Interviewer: The target is the chemotaxis protein CheY from Sphingomonas: MAKRVLVVEDNELNLKLFCDLLRAHGMTAEPVRDGREAVARARAFGPDLIVMDIQMPHVTGYELILELMVDEQLRDIPVMAVTAYAGRDDEERIRAAGARSYVSKPISLARFMDAVNALL

The starting nanobody, numbered sequentially like the target, is: QVQLQESGGGLVQAGGSLRLSCAASGNIGIILFMGWYRQAPGKERELVAGISYIGVTKYADSVKGRFTISRDNAKNTVYLQMNSLKPEDTAVYYCAVISRLRDPSGRPPRYWGQGTQVTVSS

A model of the two together, with the target as the first chain:
């Protein structure tokens, strides 16, 4: 069965890029532009993986990871973070926030897909 | 492997305060998420407050502004400061380790304390 990926990203160009890439690799991608909708959309969609931009207006990816983790339906879904931050301290902070892995911006398409496939 | 030791419950008059604490021990590693749940008689266990390793918090709507969750990562201890207590806050309060950094893929196991009674008299 095709893997199902929820993509939470407020930048419309990045959102389209990530979804198109996932679909080109045989996955079902569900776009979420407004992070405030992410938990409800995850419940409805039933993803195998959540790709999440950490830096978003209105709600951070860190807040959303906590919301997912306390949700009995959603807590077993891995989160891959997408972030503008690339330092060693940032990686440790992202993992300590509960992300299973991360990809830094600017996005390497190969690294993006490698990270996705490692979680699926 | 993870043991949770709760303290701070008791009887208090409405409007009063209590501070709960819970220390996690055993083969712990980094605890990503800790929290407090409660269960009143005849009700389901519900999340009261959660906190991430990096200090992000979440509260039930019924306790926002009155309860404050905090943690000491060096001691693997989570606290719940409960102010302006109401009779509706009467419940058994359970400490939880919601997930750890080294949990395997899939459903992370959740660990519970034995619970501490909080009773708020009118």
């Amino acid at each position: 069965m095709a893997k199902r990926v929820l993509v939470v990203e407020d930048n419309e160009l990045n959102l389209k890029l990530f979804c198109d890439l996932l679909r080109a690799h045989g996955m079902t991608a569900e776009p979420v532009r407004d992070g405030r909708e992410a938990v409800a959309r995850a419940r409805a969609f039933g993803p195998d993986l959540i790709v999440m931009d950490i830096q978003m207006p209105h709600v951070t990816g860190y807040e959303l990871i906590l919301e997912l983790m306390v949700d009995e339906q959603l807590r077993d879904i891995p989160v891959m973070a997408v972030t503008a931050y690339a330092g060693r301290d940032d990686e440790e902070r992202i993992r300590a926030a509960g992300a299973r892995s991360y990809v830094s911006k600017p996005i390497s398409l190969a690294r993006f897909m490698d990270a996705v496939n490692a979680l699926l | 492997q993870v043991q949770l030791q709760e303290s701070g419950g008791g009887l208090v008059q409405a409007g009063g305060s209590l501070r709960l604490s819970c220390a996690a021990s055993g083969n712990i590693g980094i605890i990503l998420f800790m929290g407090w749940y409660r269960q009143a008689p005849g009700k389901e266990r519900e999340l009261v407050a959660g906190i991430s390793y990096i200090g992000v918090t979440k509260y039930a709507d019924s306790v926002k502004g009155r309860f404050t969750i905090s943690r000491d990562n060096a001691k693997n201890t989570v606290y719940l400061q409960m102010n302006s207590l109401k009779p509706e806050d009467t419940a058994v309060y359970y400490c939880a380790v919601i997930s750890r950094l080294r949990d395997p893929s899939g459903r992370p196991p959740r660990y519970w304390g034995q619970g501490t009674q909080v009773t708020v008299s009118s």

Designer: All structures and binding outcomes here are computed, not measured.

Interviewer: What happens with proline in place of Leu32 and leucine in place of Arg102 in the binder?

Designer: Predicted binding is greatly reduced. Leu32, in the CDR1 loop, originally rests against the target's Ala96 and Gly98, while Arg102, in CDR3, has no stable partner. The mutant cannot be placed reliably, so contacts offer no explanation.

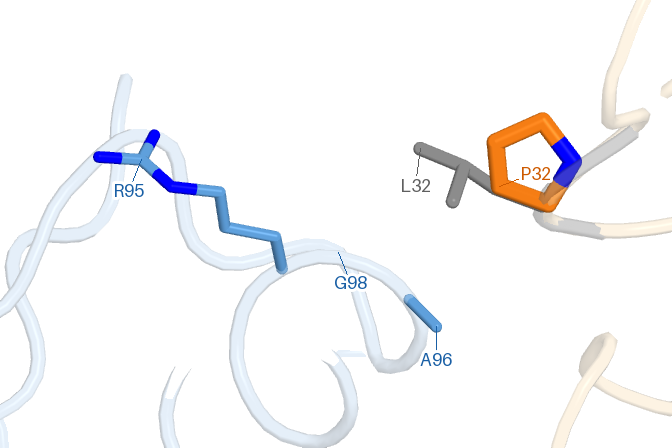
Proline in place of Leu32, overlaid on the earlier pose, with the old side chain gray, the new orange, and target Arg95, Ala96 and Gly98 blue. Here and below, any dashes link polar atoms that lie close in one sampled model; the description keeps to bonds found in a majority of the models.

Interviewer: And tyrosine in place of both Phe33 and Gly106, with glutamate in place of Pro108?

Designer: That comes out far behind the start, with no dependable predicted pose. Phe33 lies on a nonpolar patch of target Ile65, Leu66, Met69 and Gly98, which may not welcome a hydroxyl. Gly106 grazes target Asp76 and Pro108 leans on it, so glutamate could also meet repulsion.

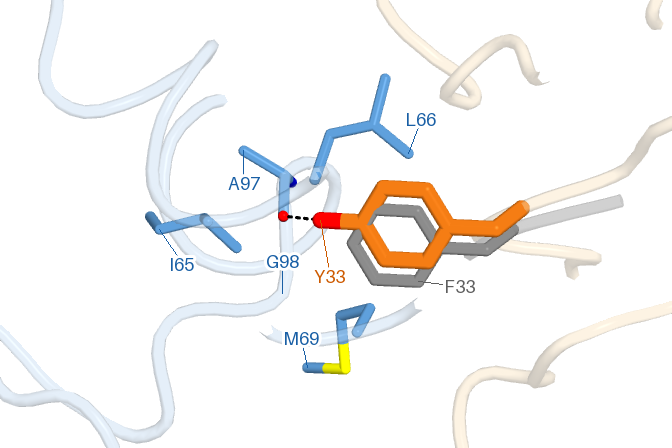
Tyrosine in place of Phe33, with target Ile65, Leu66 and Met69.

Interviewer: What about isoleucine in place of Leu32, leucine in place of Gly50 and glutamine in place of Ile54?

Designer: It is a much poorer predicted binder. Ile32 adds target Ala97, and Leu50 only brushes target Leu66 and Val70. In CDR2, Gln54 hydrogen-bonds to the target's Arg93 backbone but gives up isoleucine's contacts with target Tyr62 and Ala96. The new bond may not repay the lost packing.

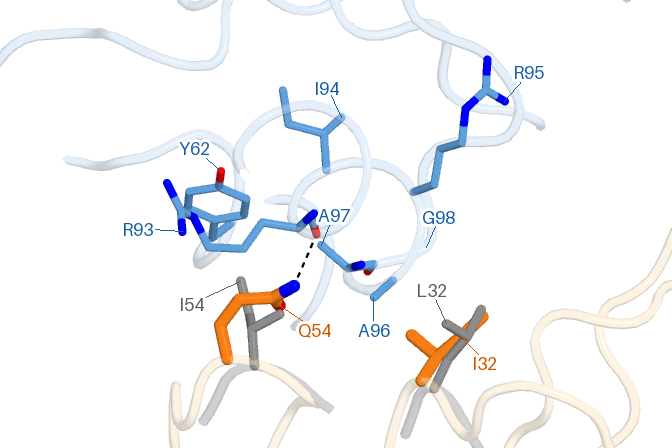
Glutamine in place of Ile54 and isoleucine in place of Leu32, with target Tyr62, Arg93 and Ala96.

Interviewer: Take lysine in place of Phe33, valine in place of Ile98 and arginine in place of Ser99.

Designer: The mutant is far less likely to bind, by the model, and its position is uncertain. All three original residues touch the target's Met69, so bringing two positive charges to that greasy spot is a plausible cause.

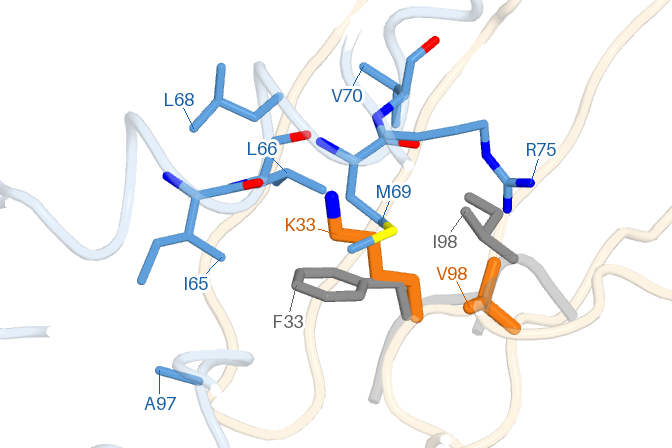
Lysine in place of Phe33 and valine in place of Ile98, overlaid with target Leu66, Met69 and Arg75.

Interviewer: How about proline in place of Leu32, arginine in place of Pro108 and aspartate in place of Arg110?

Designer: Predicted binding is improved, and this replaces the start as the running best. Arg110 pairs with target Glu72 but sits near the like-charged target Arg75; Asp110 forms a salt bridge with that arginine instead. Arg108 lies against it too, and bonds through its backbone to target Asp76. The binder shifts, with Pro32 trading target Ala96 for Met69. Better charge matching may help, though no mutation is isolated.

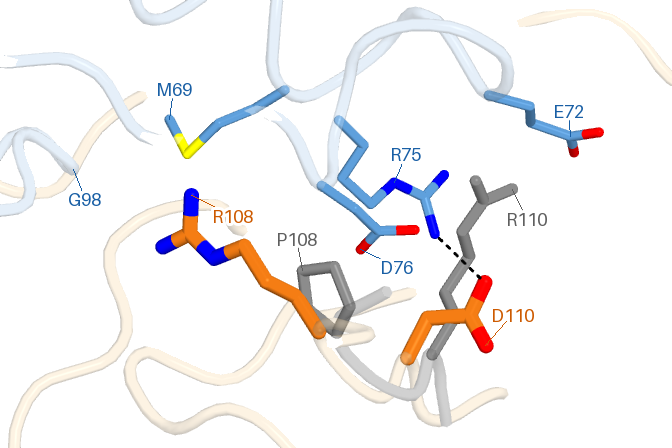
Arginine in place of Pro108 and aspartate in place of Arg110, with target Glu72, Arg75 and Asp76.

Interviewer: From there, phenylalanine in place of Tyr53, and tyrosine in place of both Gly106 and Arg108?

Designer: It is inferior by the score. Phe53 keeps target Ala96 and Tyr106 reaches target Arg100, but Tyr108 loses the hold on target Arg75 and Asp76, which may outweigh that gain.

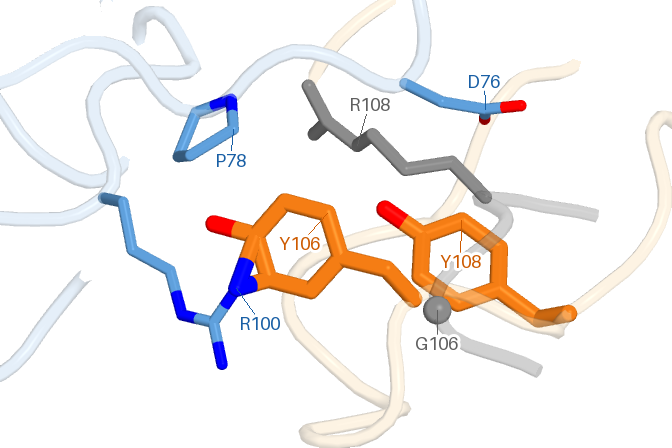
Tyrosine in place of Arg108 and Gly106, with the old binder overlaid and target Asp76, Pro78 and Arg100.

Interviewer: And tyrosine in place of the binder's Arg100 and Arg108?

Designer: This comes out behind in the prediction. Tyr100 settles against target Arg95, which the arginine only skimmed. Tyr108 hydrogen-bonds to the target's Arg75, Asp76 and Arg100, but lacks arginine's packing against the first. With so much gained, the contacts do not clearly explain the decline.

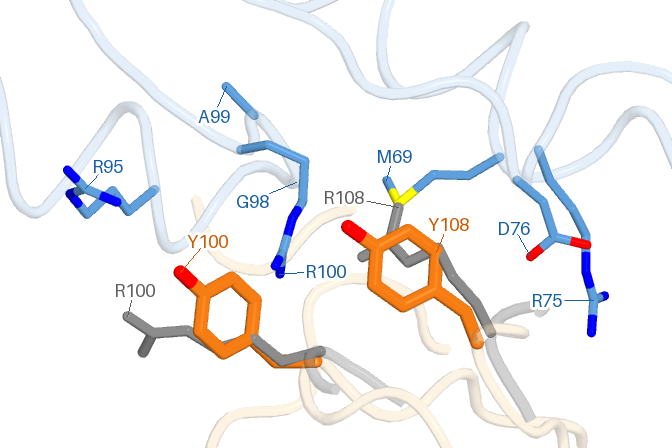
Tyrosine in place of binder Arg108 and Arg100, with target Arg75, Asp76, Arg95 and Arg100.

Interviewer: What of arginine in place of Leu101 and leucine in place of Arg102?

Designer: It is a better predicted binder, and both mutations carry forward. Position 101 has no lasting contact either way. Leu102 gives up a hydrogen bond to the target's Asp76 backbone but still lies against target Arg100, now without a like charge. That relief may help, although binder Arg108 now approaches the same arginine.

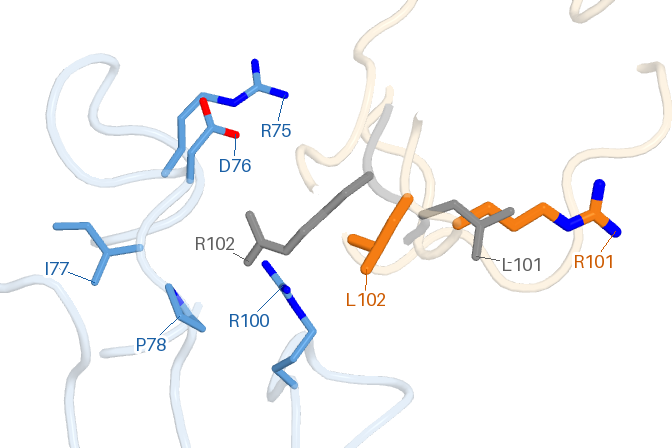
Leucine in place of Arg102 and arginine in place of Leu101, with target Asp76, Pro78 and Arg100.

Interviewer: Consider arginine in place of Gly50, valine in place of Ile54 and phenylalanine in place of Leu102.

Designer: Predicted binding is sharply reduced, and no clear pose emerges. Gly50 sits by target Leu66, where a long, charged side chain may not fit. Valine could also weaken Ile54's packing against target Tyr62, Arg93 and Ala97. The effect of Phe102 is unclear.

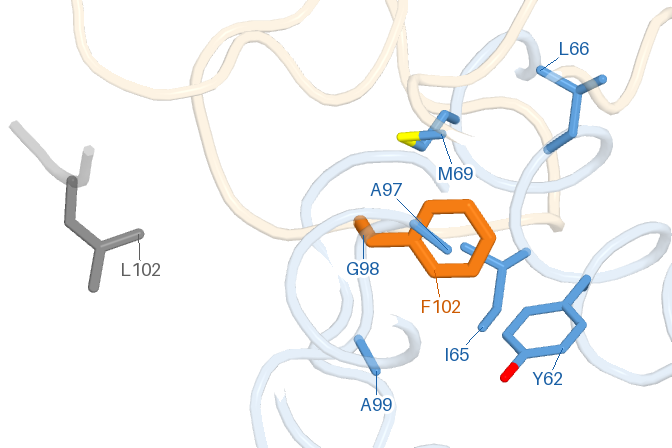
Phenylalanine in place of Leu102, overlaid with target Tyr62, Leu66 and Met69.

Interviewer: What about leucine in place of Pro32 and tyrosine in place of Gly50?

Designer: The mutant falls far behind in the prediction. Leu32 exchanges target Met69 for Ala96, and Tyr50 presses against target Leu66 and Val70. The pose shifts, and the binder's Lys58 and Phe33 lose those two contacts respectively, suggesting that the ring displaces useful neighbours.

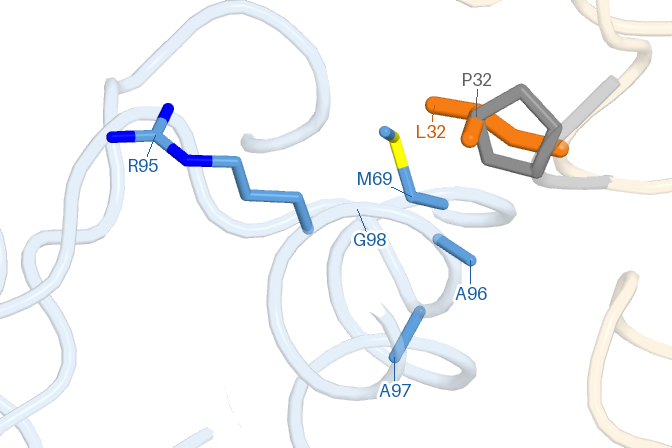
Leucine in place of Pro32, with target Met69, Ala96 and Gly98.

Interviewer: And leucine in place of both Pro32 and Arg108, with tyrosine in place of Asp110?

Designer: Predicted binding is essentially unchanged, so the running best stays. Leu32 touches target Met69, Ala96 and Gly98. Leu108 loses arginine's hydrogen bonds, while Tyr110 swaps the salt bridge for a bond to the target's Met69 backbone. Gains and losses may cancel. Since Leu32 is tolerated here, Tyr50 looks the likelier problem in the previous mutant.

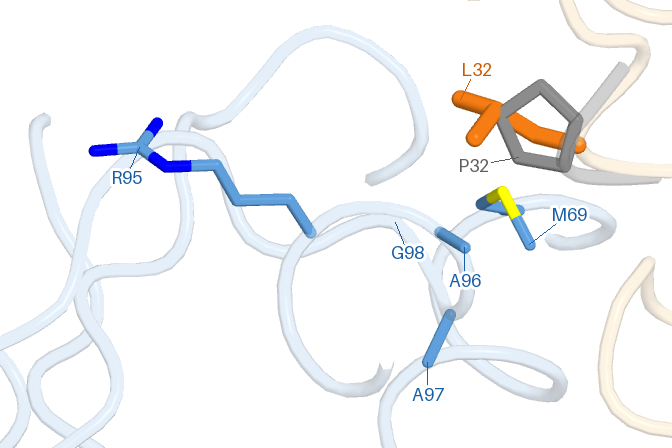
Leucine in place of Pro32, with target Met69, Ala96 and Gly98.

Interviewer: Suppose glutamate in place of Ser52, tryptophan in place of Tyr53 and arginine in place of Ile98.

Designer: Binding is much less likely, by the model, which finds no convincing placement. In the running best, Ser52 skims target Leu66, Tyr53 meets target Ala96, and Ile98 rests on target Met69 and Arg75. Added charge and bulk probably suit this largely nonpolar surface poorly.

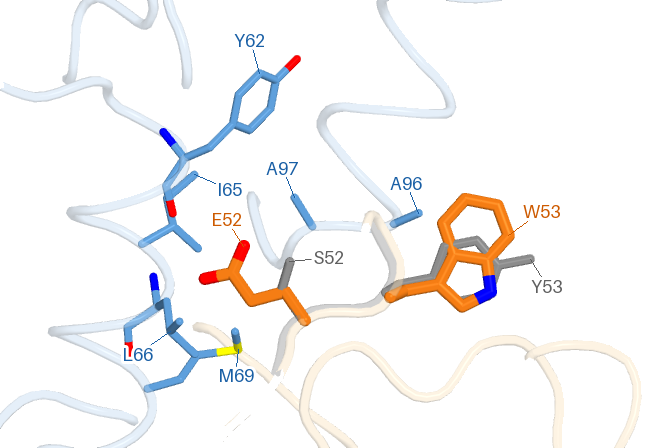
Tryptophan in place of Tyr53 and glutamate in place of Ser52, overlaid with target Tyr62, Leu66 and Ala96.

Interviewer: How about aspartate in place of Phe33, with valine in place of both Ile54 and Leu102?

Designer: It is far inferior by the score, with no trustworthy pose. Phe33 covers the target's Leu66, Met69 and Val70, where burying a carboxylate should be costly. The valines also shorten two side chains that touch the target.

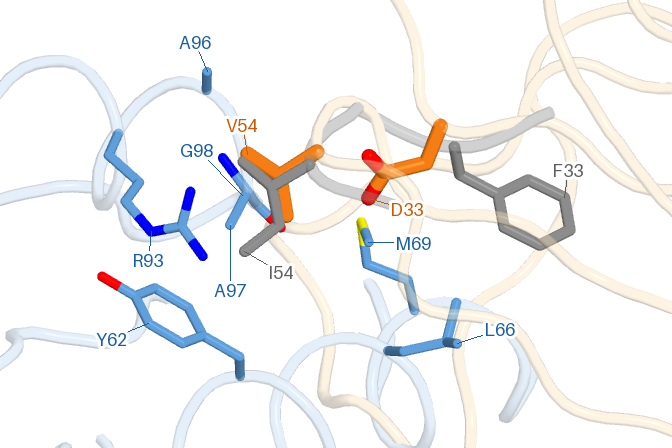
Valine in place of Ile54 and aspartate in place of Phe33, overlaid with target Tyr62, Leu66 and Met69.

Interviewer: And arginine in place of Tyr53 with threonine in place of Val56?

Designer: That is a much poorer predicted binder. Arg53 still meets target Ala96, and Thr56 keeps target Glu63 and Leu66. Only binder Ile30's contact with that alanine disappears, which hardly explains so large a drop. Greater polarity may contribute.

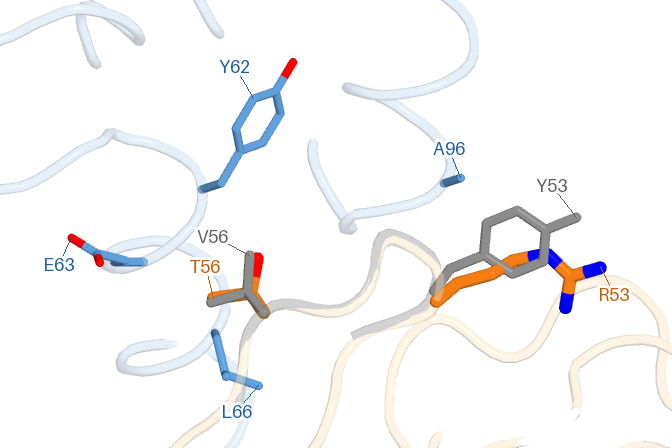
Threonine in place of Val56 and arginine in place of Tyr53, with target Glu63, Leu66 and Ala96.

Interviewer: What about threonine in place of Ile28, and leucine in place of both Ile31 and Pro109?

Designer: It comes out ahead in the prediction and becomes the running best. None of the new residues holds a target contact, and of the old ones only Pro109 grazed target Arg75. Binder Arg108 gains packing on that arginine, while Ile98 and Asp110 lose theirs. The contacts do not explain the gain; loop shape might.

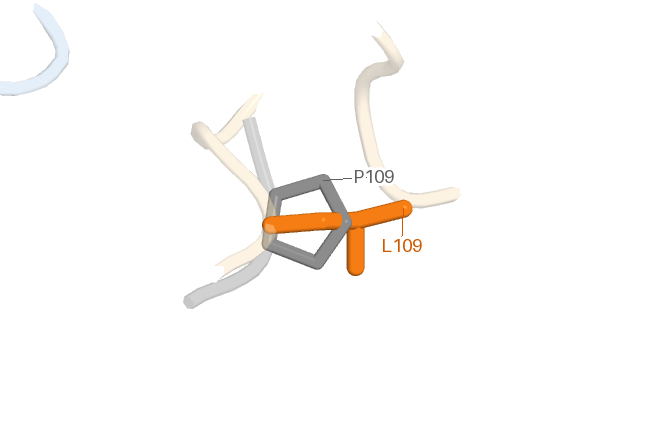
Leucine in place of Pro109, with no target residue near enough to draw.

Interviewer: From there, tryptophan in place of Phe33 and serine in place of Thr57?

Designer: Predicted binding is greatly reduced. Trp33 touches the same target Leu66, Met69 and Val70, and Ser57, like threonine, just brushes that leucine. These contacts reveal no cause, though the larger ring may fit less well.

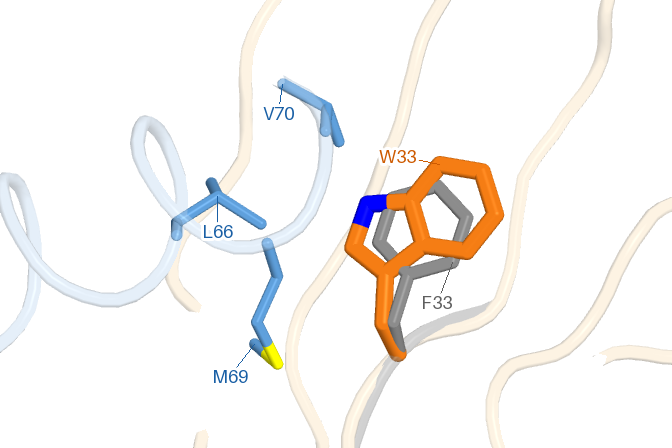
Tryptophan in place of Phe33, with target Leu66, Met69 and Val70.

Interviewer: And tryptophan in place of Phe33 with serine in place of Leu102?

Designer: This lands far behind in the prediction too. Trp33 keeps the same partners, Ser102 nearly lets go of target Arg100, and binder Arg108 loses contacts with target Met69 and Arg75. Tryptophan is the shared suspect in these two mutants, although it never appears alone.

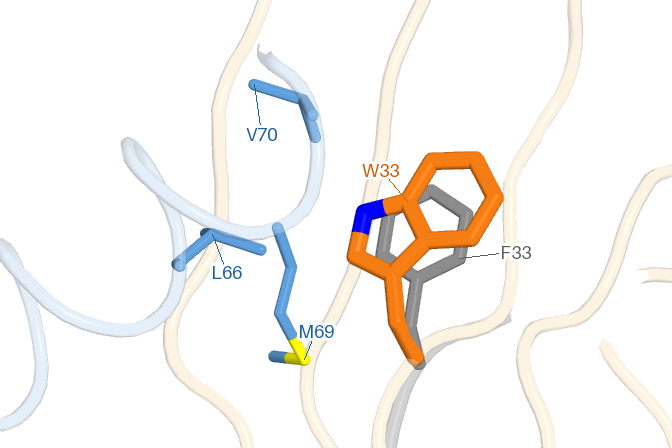
Tryptophan in place of Phe33, alongside target Leu66, Met69 and Val70.

Interviewer: Which design is best overall?

Designer: The one carrying Thr28, Leu31, Pro32, Arg101, Leu102, Arg108, Leu109 and Asp110, a far better predicted binder than the start. It includes Pro32 and Leu102, the pair that fares so badly in the first mutant, so their effect appears to depend on the surrounding sequence.

Its sequence is: QVQLQESGGGLVQAGGSLRLSCAASGNTGILPFMGWYRQAPGKERELVAGISYIGVTKYADSVKGRFTISRDNAKNTVYLQMNSLKPEDTAVYYCAVISRRLDPSGRRLDYWGQGTQVTVSS

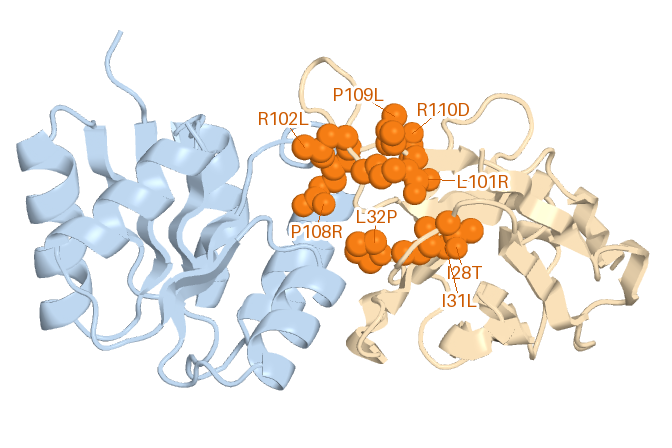
The whole final complex, with the target pale blue, the binder pale orange and side chains that differ from the start as orange spheres.

Interviewer: What does this target want from a binder?

Designer: The predictions favor nonpolar cover for its helices. The binder's Pro32, Phe33, Leu47, Val56 and Ile98 surround target Leu66, Met69 and Val70, while binder Lys58 forms a salt bridge with target Glu67. Binder Ile30 and Tyr53 meet target Ala96, and binder Ile54 spans target Tyr62, Arg93 and Ala97.

Along the target's charged loops, they favor a CDR3 with Asp110 opposite target Arg75, Arg108 making backbone hydrogen bonds, and an uncharged Leu102 against target Arg100. A binder combining Leu32, Leu108 and Tyr110 does about as well as its parent, so this edge has some latitude.

They disfavor replacing the binder's Phe33, enlarging Gly50, shortening Ile54 or making it polar, and bringing charge onto the nonpolar patch. Every mutant combines several mutations, so each of these preferences is an inference.